Design review of a minibinder against a Cordycipitaceae cell wall galactomannoprotein

The site on this cell wall galactomannoprotein from Cordycipitaceae is a helical surface where aliphatic and aromatic side chains lie among serines, threonines and acids. A binder must cover the nonpolar groups without leaving the polar ones cut off from both water and a hydrogen-bonding partner. Every structure and outcome here was computed, and none was measured.

Target sequence: MRIHTLIPLLVAPALGHLWQRDGGSIIDSISSISTELSAMSAALDKIQGPDDAQAAVDFQNQATQLQTDLQTVTDSVKNSAAFDDEQSSAVAYSVVGITDVTYAVLGKVAAKRDVFDKLGGSAITGLVHDELQGLQNSTMGFGAALTGKFVKTVQDVAPLLLSSLEFHFYETIQVYASS

Starting binder sequence: MKYSDEQKEKLRERLSKEIKTALKVILGVIEKFLEKKKNNDDDDDDEEEKLLKFIMEFAEKMMKEYLEKFKKLQ

Predicted complex (target, then binder):
Amino acid sequence: MRIHTLIPLLVAPALGHLWQRDGGSIIDSISSISTELSAMSAALDKIQGPDDAQAAVDFQNQATQLQTDLQTVTDSVKNSAAFDDEQSSAVAYSVVGITDVTYAVLGKVAAKRDVFDKLGGSAITGLVHDELQGLQNSTMGFGAALTGKFVKTVQDVAPLLLSSLEFHFYETIQVYASS
Amino acid sequence: MKYSDEQKEKLRERLSKEIKTALKVILGVIEKFLEKKKNNDDDDDDEEEKLLKFIMEFAEKMMKEYLEKFKKLQ
Repeated sequence: MRIHTLIPLLVAPALGHLWQRDGGSIIDSISSISTELSAMSAALDKIQGPDDAQAAVDFQNQATQLQTDLQTVTDSVKNSAAFDDEQSSAVAYSVVGITDVTYAVLGKVAAKRDVFDKLGGSAITGLVHDELQGLQNSTMGFGAALTGKFVKTVQDVAPLLLSSLEFHFYETIQVYASS
Repeated sequence: MKYSDEQKEKLRERLSKEIKTALKVILGVIEKFLEKKKNNDDDDDDEEEKLLKFIMEFAEKMMKEYLEKFKKLQ
């Protein structure tokens, strides 16, 4: 039995989840982001008409929280040591693994444009537009920070994922662009 | 929702840029596979090869999506 195992047993039962969440795996943070995106997807389904103001508020709070969490994990990445081969591979698999739920959320936000307009007109669609821009900036900042830490093999392919994310955000934001 | 002519032009221009980026990455991966085959087929980079194949599957899905969107923006 290693000394590191004993140390977590003496301290970790009370504090383990906090320490892992604060300085823990970037993969754990990506998993939490996936859970947040799934919750946003469910919240968007509840926004069906002008009587669903609370669901719209819940969605907006979730979008703000996601932006904050993306900024937090980005700071963690920037403060991390460069990723070795195994870390680069594992993080790359995790990021590609959440693209489906990310694009589903963006697609739902795009589909709900007219519902948001009926909820509160340009005041609401403007807020959604601003949230989308903030999320785009935070997501692309996260992708850029990861790219800076990857080994060259993964770093060379990172522009593929960044391109995919950039376009999906751009397309959704165009739905909310004023004419 | 249908796009205006101005929105279509902006989307076409952006999509063309992103297709170009994707093709550059795809060609780089293909070159890496060809270089590996020339030097040594049986070597110990199986995990890197698995990752690059996984990325190529993502690239194929993305390119199919981009080409379909490009067709709709005509």

The 74-residue binder met the target with two helices. Below, residues numbered up to 74 are the binder's, and all higher numbers are the target's. In each round a script made substitutions in the best design so far, called the parent, and the variant was compared with it.

Round 1 made L11F/R14M/I55Q/A59V. On the first helix, Leu11 lay against the target's Phe167, Tyr170 and Glu171, while Arg14 touched Tyr170 and formed a salt bridge with Glu166. On the second, Ile55 met Val157 and Ala59 met Leu160. The predicted effect was strongly negative, and the variant could not be placed reliably on the target. Losing the salt bridge and putting an amide against Val157 may both have contributed.

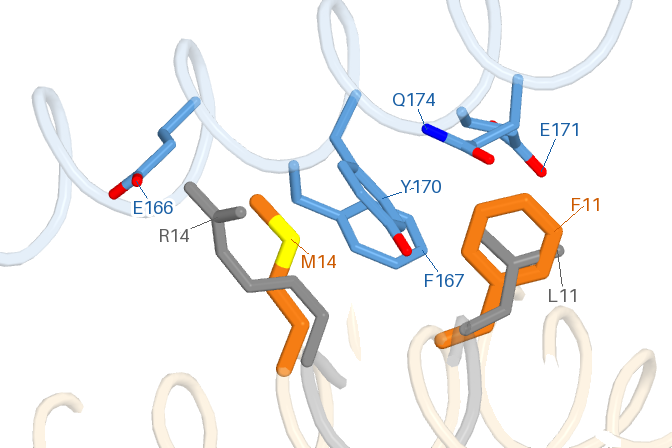
L11F and R14M near target Glu166, Phe167, Tyr170 and Glu171, with old side chains in gray, new ones in orange and target residues in blue. Here and below, any dashes link polar atoms that lie close in one sampled model; the discussion ignores those that don't recur across predictions.

Round 2 tried L15V/E18S/F54W/F58L. Leu15 and Glu18 touched Phe167, and Glu18 hydrogen-bonded to Ser163. On the second helix, Phe54 rested on Tyr93 and Val96, and Phe58 sat among Val96, Thr99, Leu160, Leu161 and Ser164. The variant underperformed in silico. The binder shifted, and although Val15 kept Phe167 and Trp54 added Ala92, Ser18 only grazed Ser163 and Leu58 retained just Val96. Leucine probably filled too little of the space that the ring had occupied.

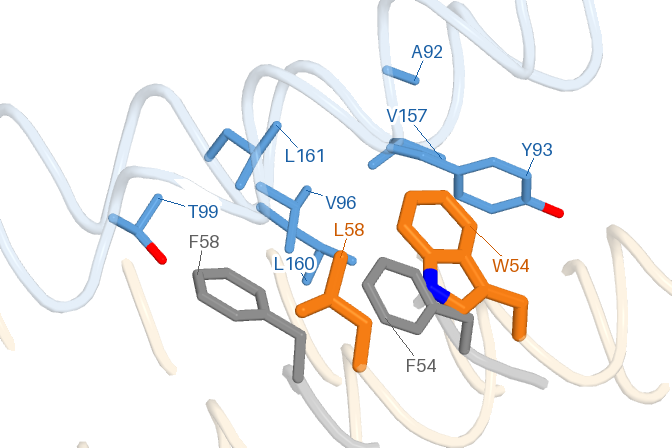
F58L and F54W with target Ala92, Tyr93, Val96, Thr99, Leu160 and Leu161.

Round 3, E18Q/V25M/F54W/F58T, changed Glu18 beside Ser163 and both phenylalanines beside Val96 again, along with Val25, which touched Val157, Pro159 and Leu160. The set was predicted to be very harmful and gave no dependable binding mode. A small, polar threonine in place of Phe58 is a plausible cause, though it was not tested alone.

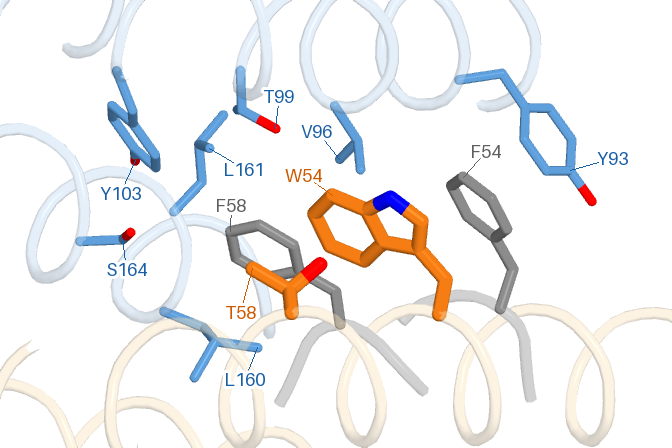
F58T and F54W, overlaid on the parent's pose, with target Tyr93, Val96, Thr99 and Leu160.

Round 4 introduced Y3I/V25P/E65M/K69R. Tyr3, in the N-terminal loop, hydrogen-bonded to Glu171, and Val25 lay on the patch around Leu160. Late in the second helix, Glu65 hydrogen-bonded to His168, while Lys69 touched Phe167 and paired with Glu171. The variant underperformed badly in silico, with no trustworthy model of the complex. Proline lacks the backbone NH that a helix uses, so it may have distorted the first helix.

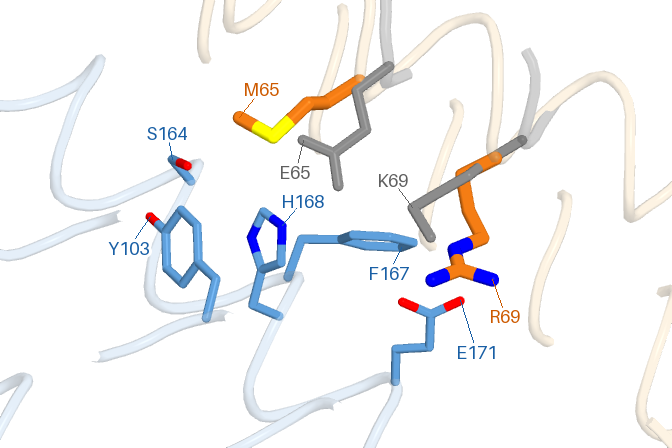
K69R and E65M, overlaid on the parent's pose, with target Phe167, His168 and Glu171.

In round 5, Y3F/F54L/A59E/E65R replaced the hydrogen-bond partners of Glu171 and His168, the ring on Tyr93 and Val96, and the alanine against Leu160. The predicted effect was strongly negative, and the binder's placement was uncertain. A carboxylate beside Leu160 would be costly to bury, which may explain part of the loss.

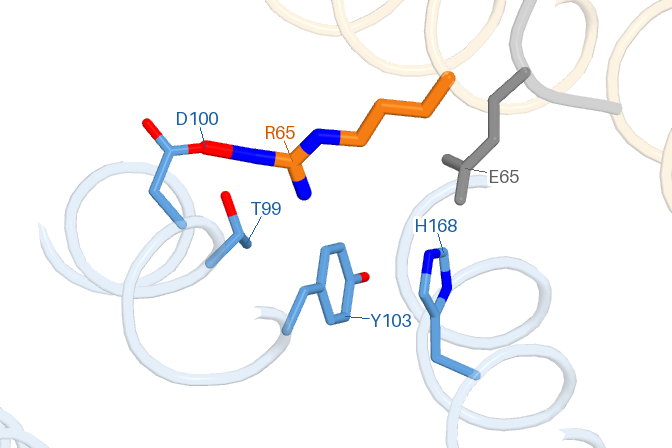
E65R with target Thr99, Asp100, Tyr103 and His168.

Round 6 made the single substitution G28M, at a first-helix glycine with no persistent target contact. The variant outperformed the parent in silico and replaced it. Met28 lay against Asp156, and Met62 gained Tyr103, although some contacts with Glu166 and Glu171 lapsed. Methionine probably helped by adding contact surface, by favoring a helix more than glycine does, or both.

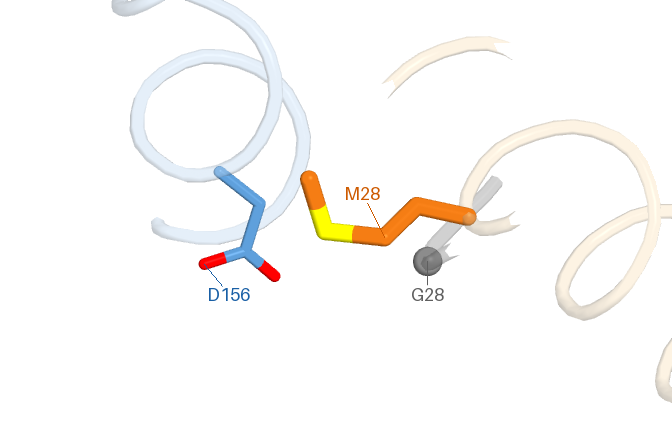
G28M with target Asp156.

Round 7 tested L15Y/T21S/F54Q/F58H. In the new parent, Leu15 touched Phe167, Thr21 touched Pro159, Phe54 met Tyr93 and Val96, and Phe58 met Val96, Thr99, Leu160 and Leu161. The combination was predicted to be harmful. Tyr15 gained a hydrogen bond to Glu171 and Gln54 kept its neighbors, but Ser21 lost contact and His58 held only Thr99 and Leu161. The added bond apparently could not offset poorer nonpolar coverage.

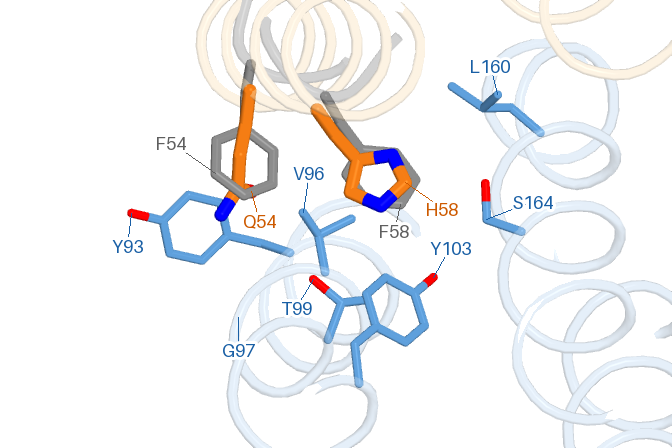
F58H and F54Q with target Tyr93, Val96, Thr99 and Leu160.

Round 8 made Q7K/L11I/L15M/E65D. Gln7 hydrogen-bonded to the backbone of Gln174, Leu11 touched Tyr170, Leu15 touched Phe167, and Glu65 bonded to His168. The variant underperformed by a wide margin in silico. No reliable complex emerged to show why, but isoleucine's branching and aspartate's shorter reach can matter even when the chemistry looks conserved.

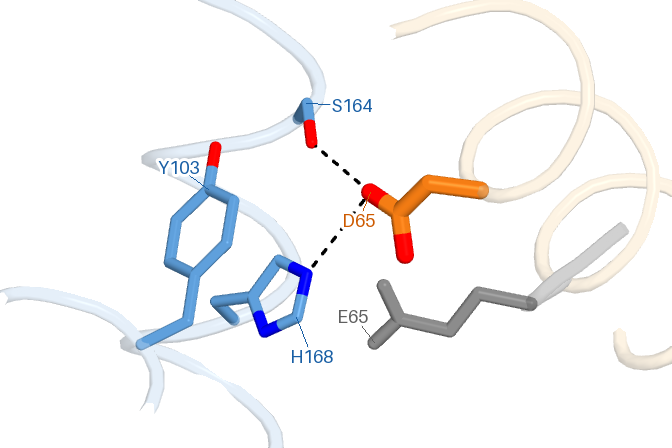
E65D with target Tyr103, Ser164 and His168.

Round 9 brought E47S/E48P/L51F/K69L to the second helix. Glu47 only brushed Tyr93, Glu48 hydrogen-bonded to Thr153, Leu51 lay on Ser89 and Tyr93, and Lys69 paired with Glu171. The predicted effect was negative. The binder docked differently, with Phe51 against Asp85, Ser89, Val151 and Val154, Pro48 out of contact, and Leu69 touching only Phe167. The proline or the lost polar links may have caused the rearrangement.

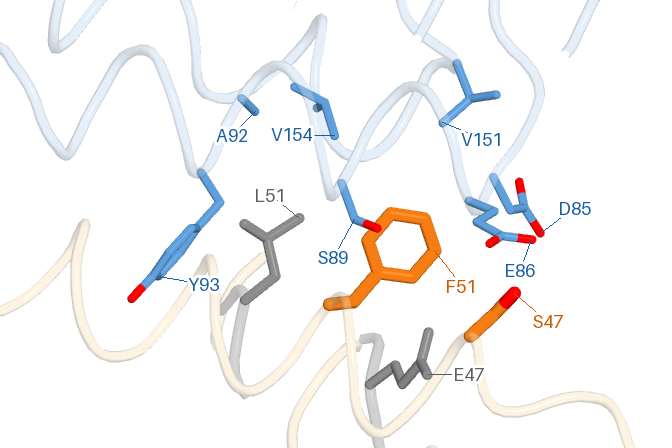
L51F and E47S with target Asp85, Glu86, Ser89, Tyr93, Val151 and Val154.

Round 10 made E47Y alone, at the glutamate that skimmed Tyr93. It was predicted to be very harmful, leaving no well-defined binding mode. The parent's contacts do not explain so large an effect.

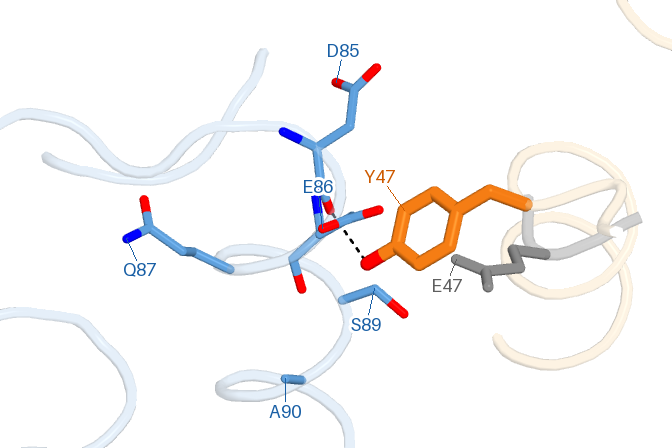
E47Y with target Asp85, Glu86, Gln87, Ser89 and Ala90.

Round 11 combined Y3W/T21I/K32R/L51F. In the parent, Tyr3 touched Val175, Thr21 touched Pro159, Lys32 met Thr153 and paired with Asp156, and Leu51 lay on Ser89 and Tyr93. The predicted effect was positive, and this variant became the parent. Trp3 covered Gln174 and Val175, Ile21 reached Leu160, and Phe51 added Ala92, Val154 and Val157, while Arg32 made no lasting contact. Broader nonpolar packing is the likely reason, though no single substitution can be credited. L51F had also been part of round 9, which shows how little a group's outcome says about one member.

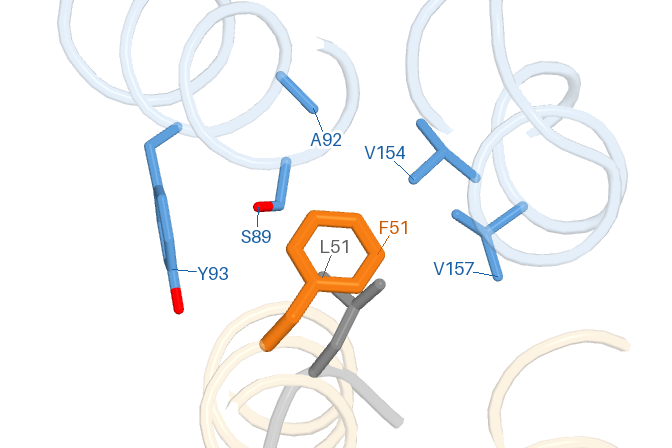
L51F with target Ser89, Ala92, Tyr93, Val154 and Val157.

Round 12 tried S16R/E18S/I55F/Y66F. Ser16 had no regular target partner, Glu18 bonded to Ser163 and touched Phe167, Ile55 met Val157, and Tyr66 lay on Phe167. The set was predicted to be helpful and was carried forward. Phe55 spanned Val96, Val157 and Leu160, Ser18 kept the bond to Ser163, Phe66 met Ser164, and Arg16 stayed out of contact. Ala22 gained Leu160 as Phe58 lost it. The larger ring at 55 plausibly filled the nonpolar surface better, although its share was not isolated.

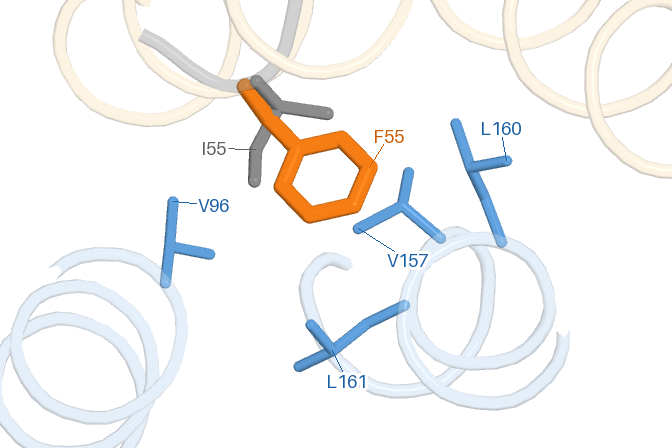
I55F with target Val96, Val157, Leu160 and Leu161.

Round 13 made M62V, where the methionine touched Tyr103 and Ser164. The substitution was predicted to be harmless but brought no clear gain, so the parent stayed. Val62 met Leu160 and Ser164. Ile26, Phe58 and Ala59 also gained Leu160, while Ile21 lost it and Phe55 lost Val96, so the repacking seems to have balanced out.

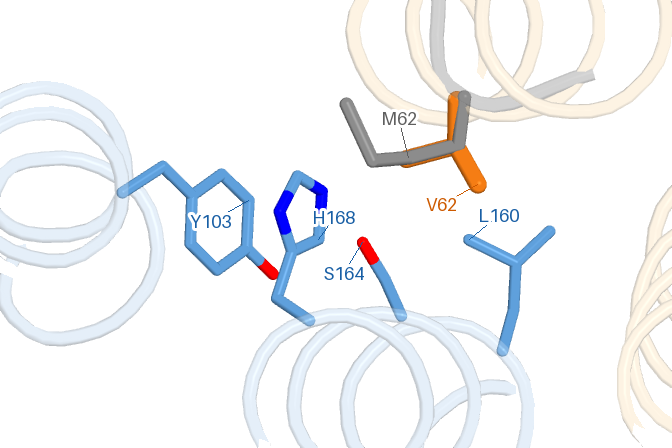
M62V with target Tyr103, Leu160, Ser164 and His168.

Round 14 introduced R14N/L15Y/R32Q/F58W. Arg14 paired with Glu166, Leu15 touched Phe167, and Phe58 met Val96, Thr99 and Leu161. In this parent, Arg32 bonded to Thr153 and paired with Asp156. The variant underperformed in silico. Trp58 added Leu160, Ser164 and a hydrogen bond to Thr99, and Tyr15 bonded to Glu171, but both salt bridges disappeared, as did the packing of Leu11 on Phe167 and Val25 on Leu160. Those losses may have outweighed the new contacts.

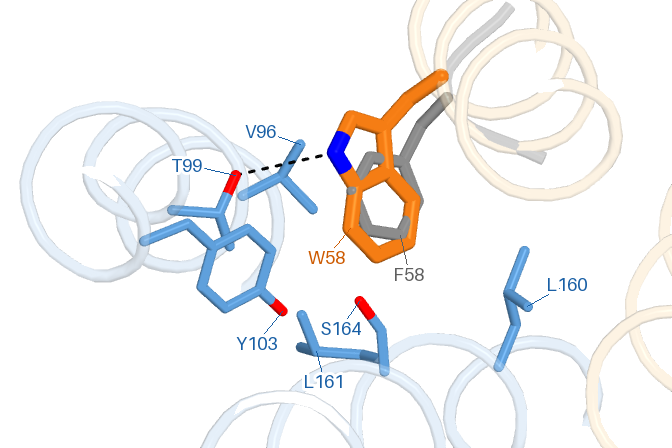
F58W with target Val96, Thr99, Leu160, Leu161 and Ser164.

Round 15 tested L11F/A22V/R32F/F55G. Leu11 lay against Phe167, Tyr170 and Glu171, Ala22 against Leu160, Arg32 against Thr153 and Asp156, and Phe55 across Val96, Val157 and Leu160. The predicted effect was strongly negative. Phe11 and Val22 kept the same partners, but Phe32 disengaged and Gly55 scarcely reached the target. Glycine probably left a cavity and may also have loosened the helix.

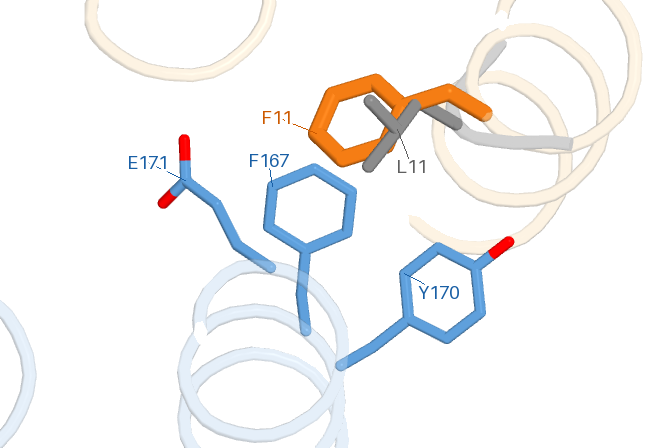
L11F with target Phe167, Tyr170 and Glu171.

Round 16 made K10N/R14K/R32K/M62V. Lys10 grazed Tyr170, Arg14 and Arg32 paired with Glu166 and Asp156 respectively, and Met62 touched Tyr103 and Ser164. The predicted effect was about neutral, and the parent was retained. Asn10 remained marginal, Lys14 preserved the salt bridge, Lys32 lost contact, and Val62 again traded Tyr103 for Leu160. This suggests that either positive side chain can serve at 14 and that the pairing at 32 is dispensable.

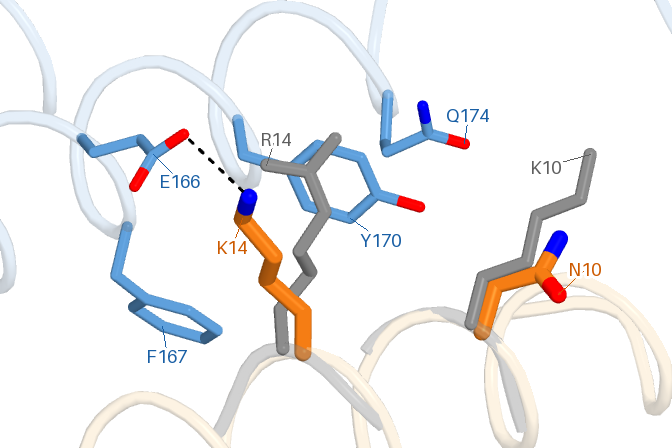
R14K and K10N with target Glu166, Phe167, Tyr170 and Gln174.

In round 17, L11F/R14L/S18H/A22V altered the leucine against Phe167, Tyr170 and Glu171, the arginine paired with Glu166, the serine bonded to Ser163 and the alanine on Leu160. The variant greatly underperformed in silico. Phe11 and Val22 kept their neighbors, and Leu14 lost the salt bridge, though His18 and Lys17 now engaged Glu166. As in round 15, Trp3 lost Val175 and Gln7 lost the backbone of Gln174. The shared L11F or A22V may therefore have nudged the first helix out of place.

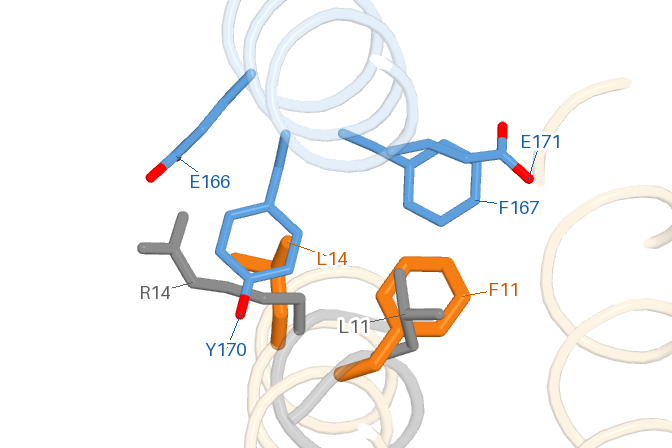
L11F and R14L with target Glu166, Phe167, Tyr170 and Glu171.

Round 18 tried Q7F/A22M/F51M/F58E. Gln7 bonded to the backbone of Gln174, Ala22 touched Leu160, Phe51 covered Ser89, Ala92, Tyr93, Val154 and Val157, and Phe58 met Val96, Thr99 and Leu161. The set was predicted to be very harmful. Phe7 lay on Tyr170 and Gln174 without the hydrogen bond, Met22 kept Leu160, Met51 reached only Ser89 and Thr153, and Glu58 only Val96. Lost aromatic packing and a charge in nonpolar surroundings are the likely causes.

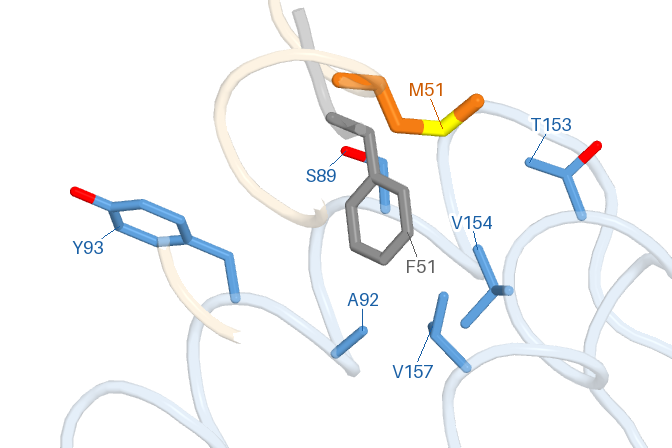
F51M with target Ser89, Ala92, Tyr93, Thr153, Val154 and Val157.

The best design was the one from round 12, carrying Y3W/S16R/E18S/T21I/G28M/K32R/L51F/I55F/Y66F. It far outperformed the starting binder in silico, and its interface was predicted with confidence.

Final binder sequence: MKWSDEQKEKLRERLRKSIKIALKVILMVIERFLEKKKNNDDDDDDEEEKFLKFFMEFAEKMMKEFLEKFKKLQ

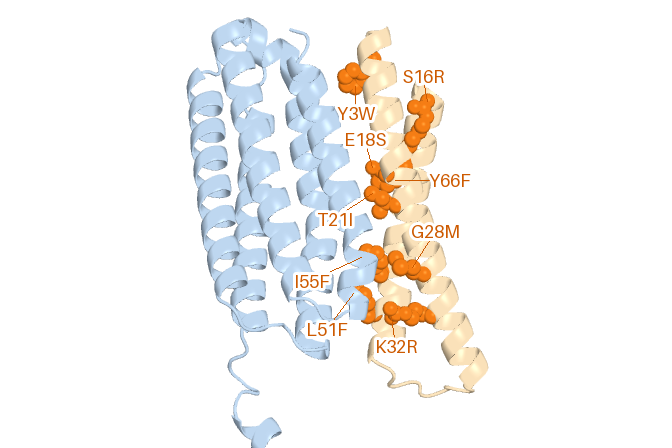
The whole final complex, with the target in pale blue, the binder in pale orange and side chains that differ from the start as orange spheres.

The predictions favor a binder that lays phenylalanines at 51, 54, 55 and 58 across the target's Tyr93, Val96, Val154, Val157, Leu160 and Leu161. Ile21, Ala22 and Val25 complete the cover around Leu160, and either methionine or valine suits 62. Methionine in place of glycine at 28, beside Asp156, was the only gain traced to one substitution. Farther along the site, the favored arrangement has leucines at 11 and 15 against Phe167 and tryptophan at 3 on Val175. Its polar links are arginine or lysine at 14 to Glu166, Gln7 to the Gln174 backbone, Ser18 to Ser163, Glu48 to Thr153, Lys61 to Asp100, Glu65 to His168 and Lys69 to Glu171.

The predictions argue against small, polar or charged replacements at 55 and 58, prolines in the helices, and added bulk at 11 and 22, though all of these were seen only alongside other substitutions. Tyrosine at 47 was disfavored on its own, so the predictions favor keeping that glutamate despite its slight contact with the target.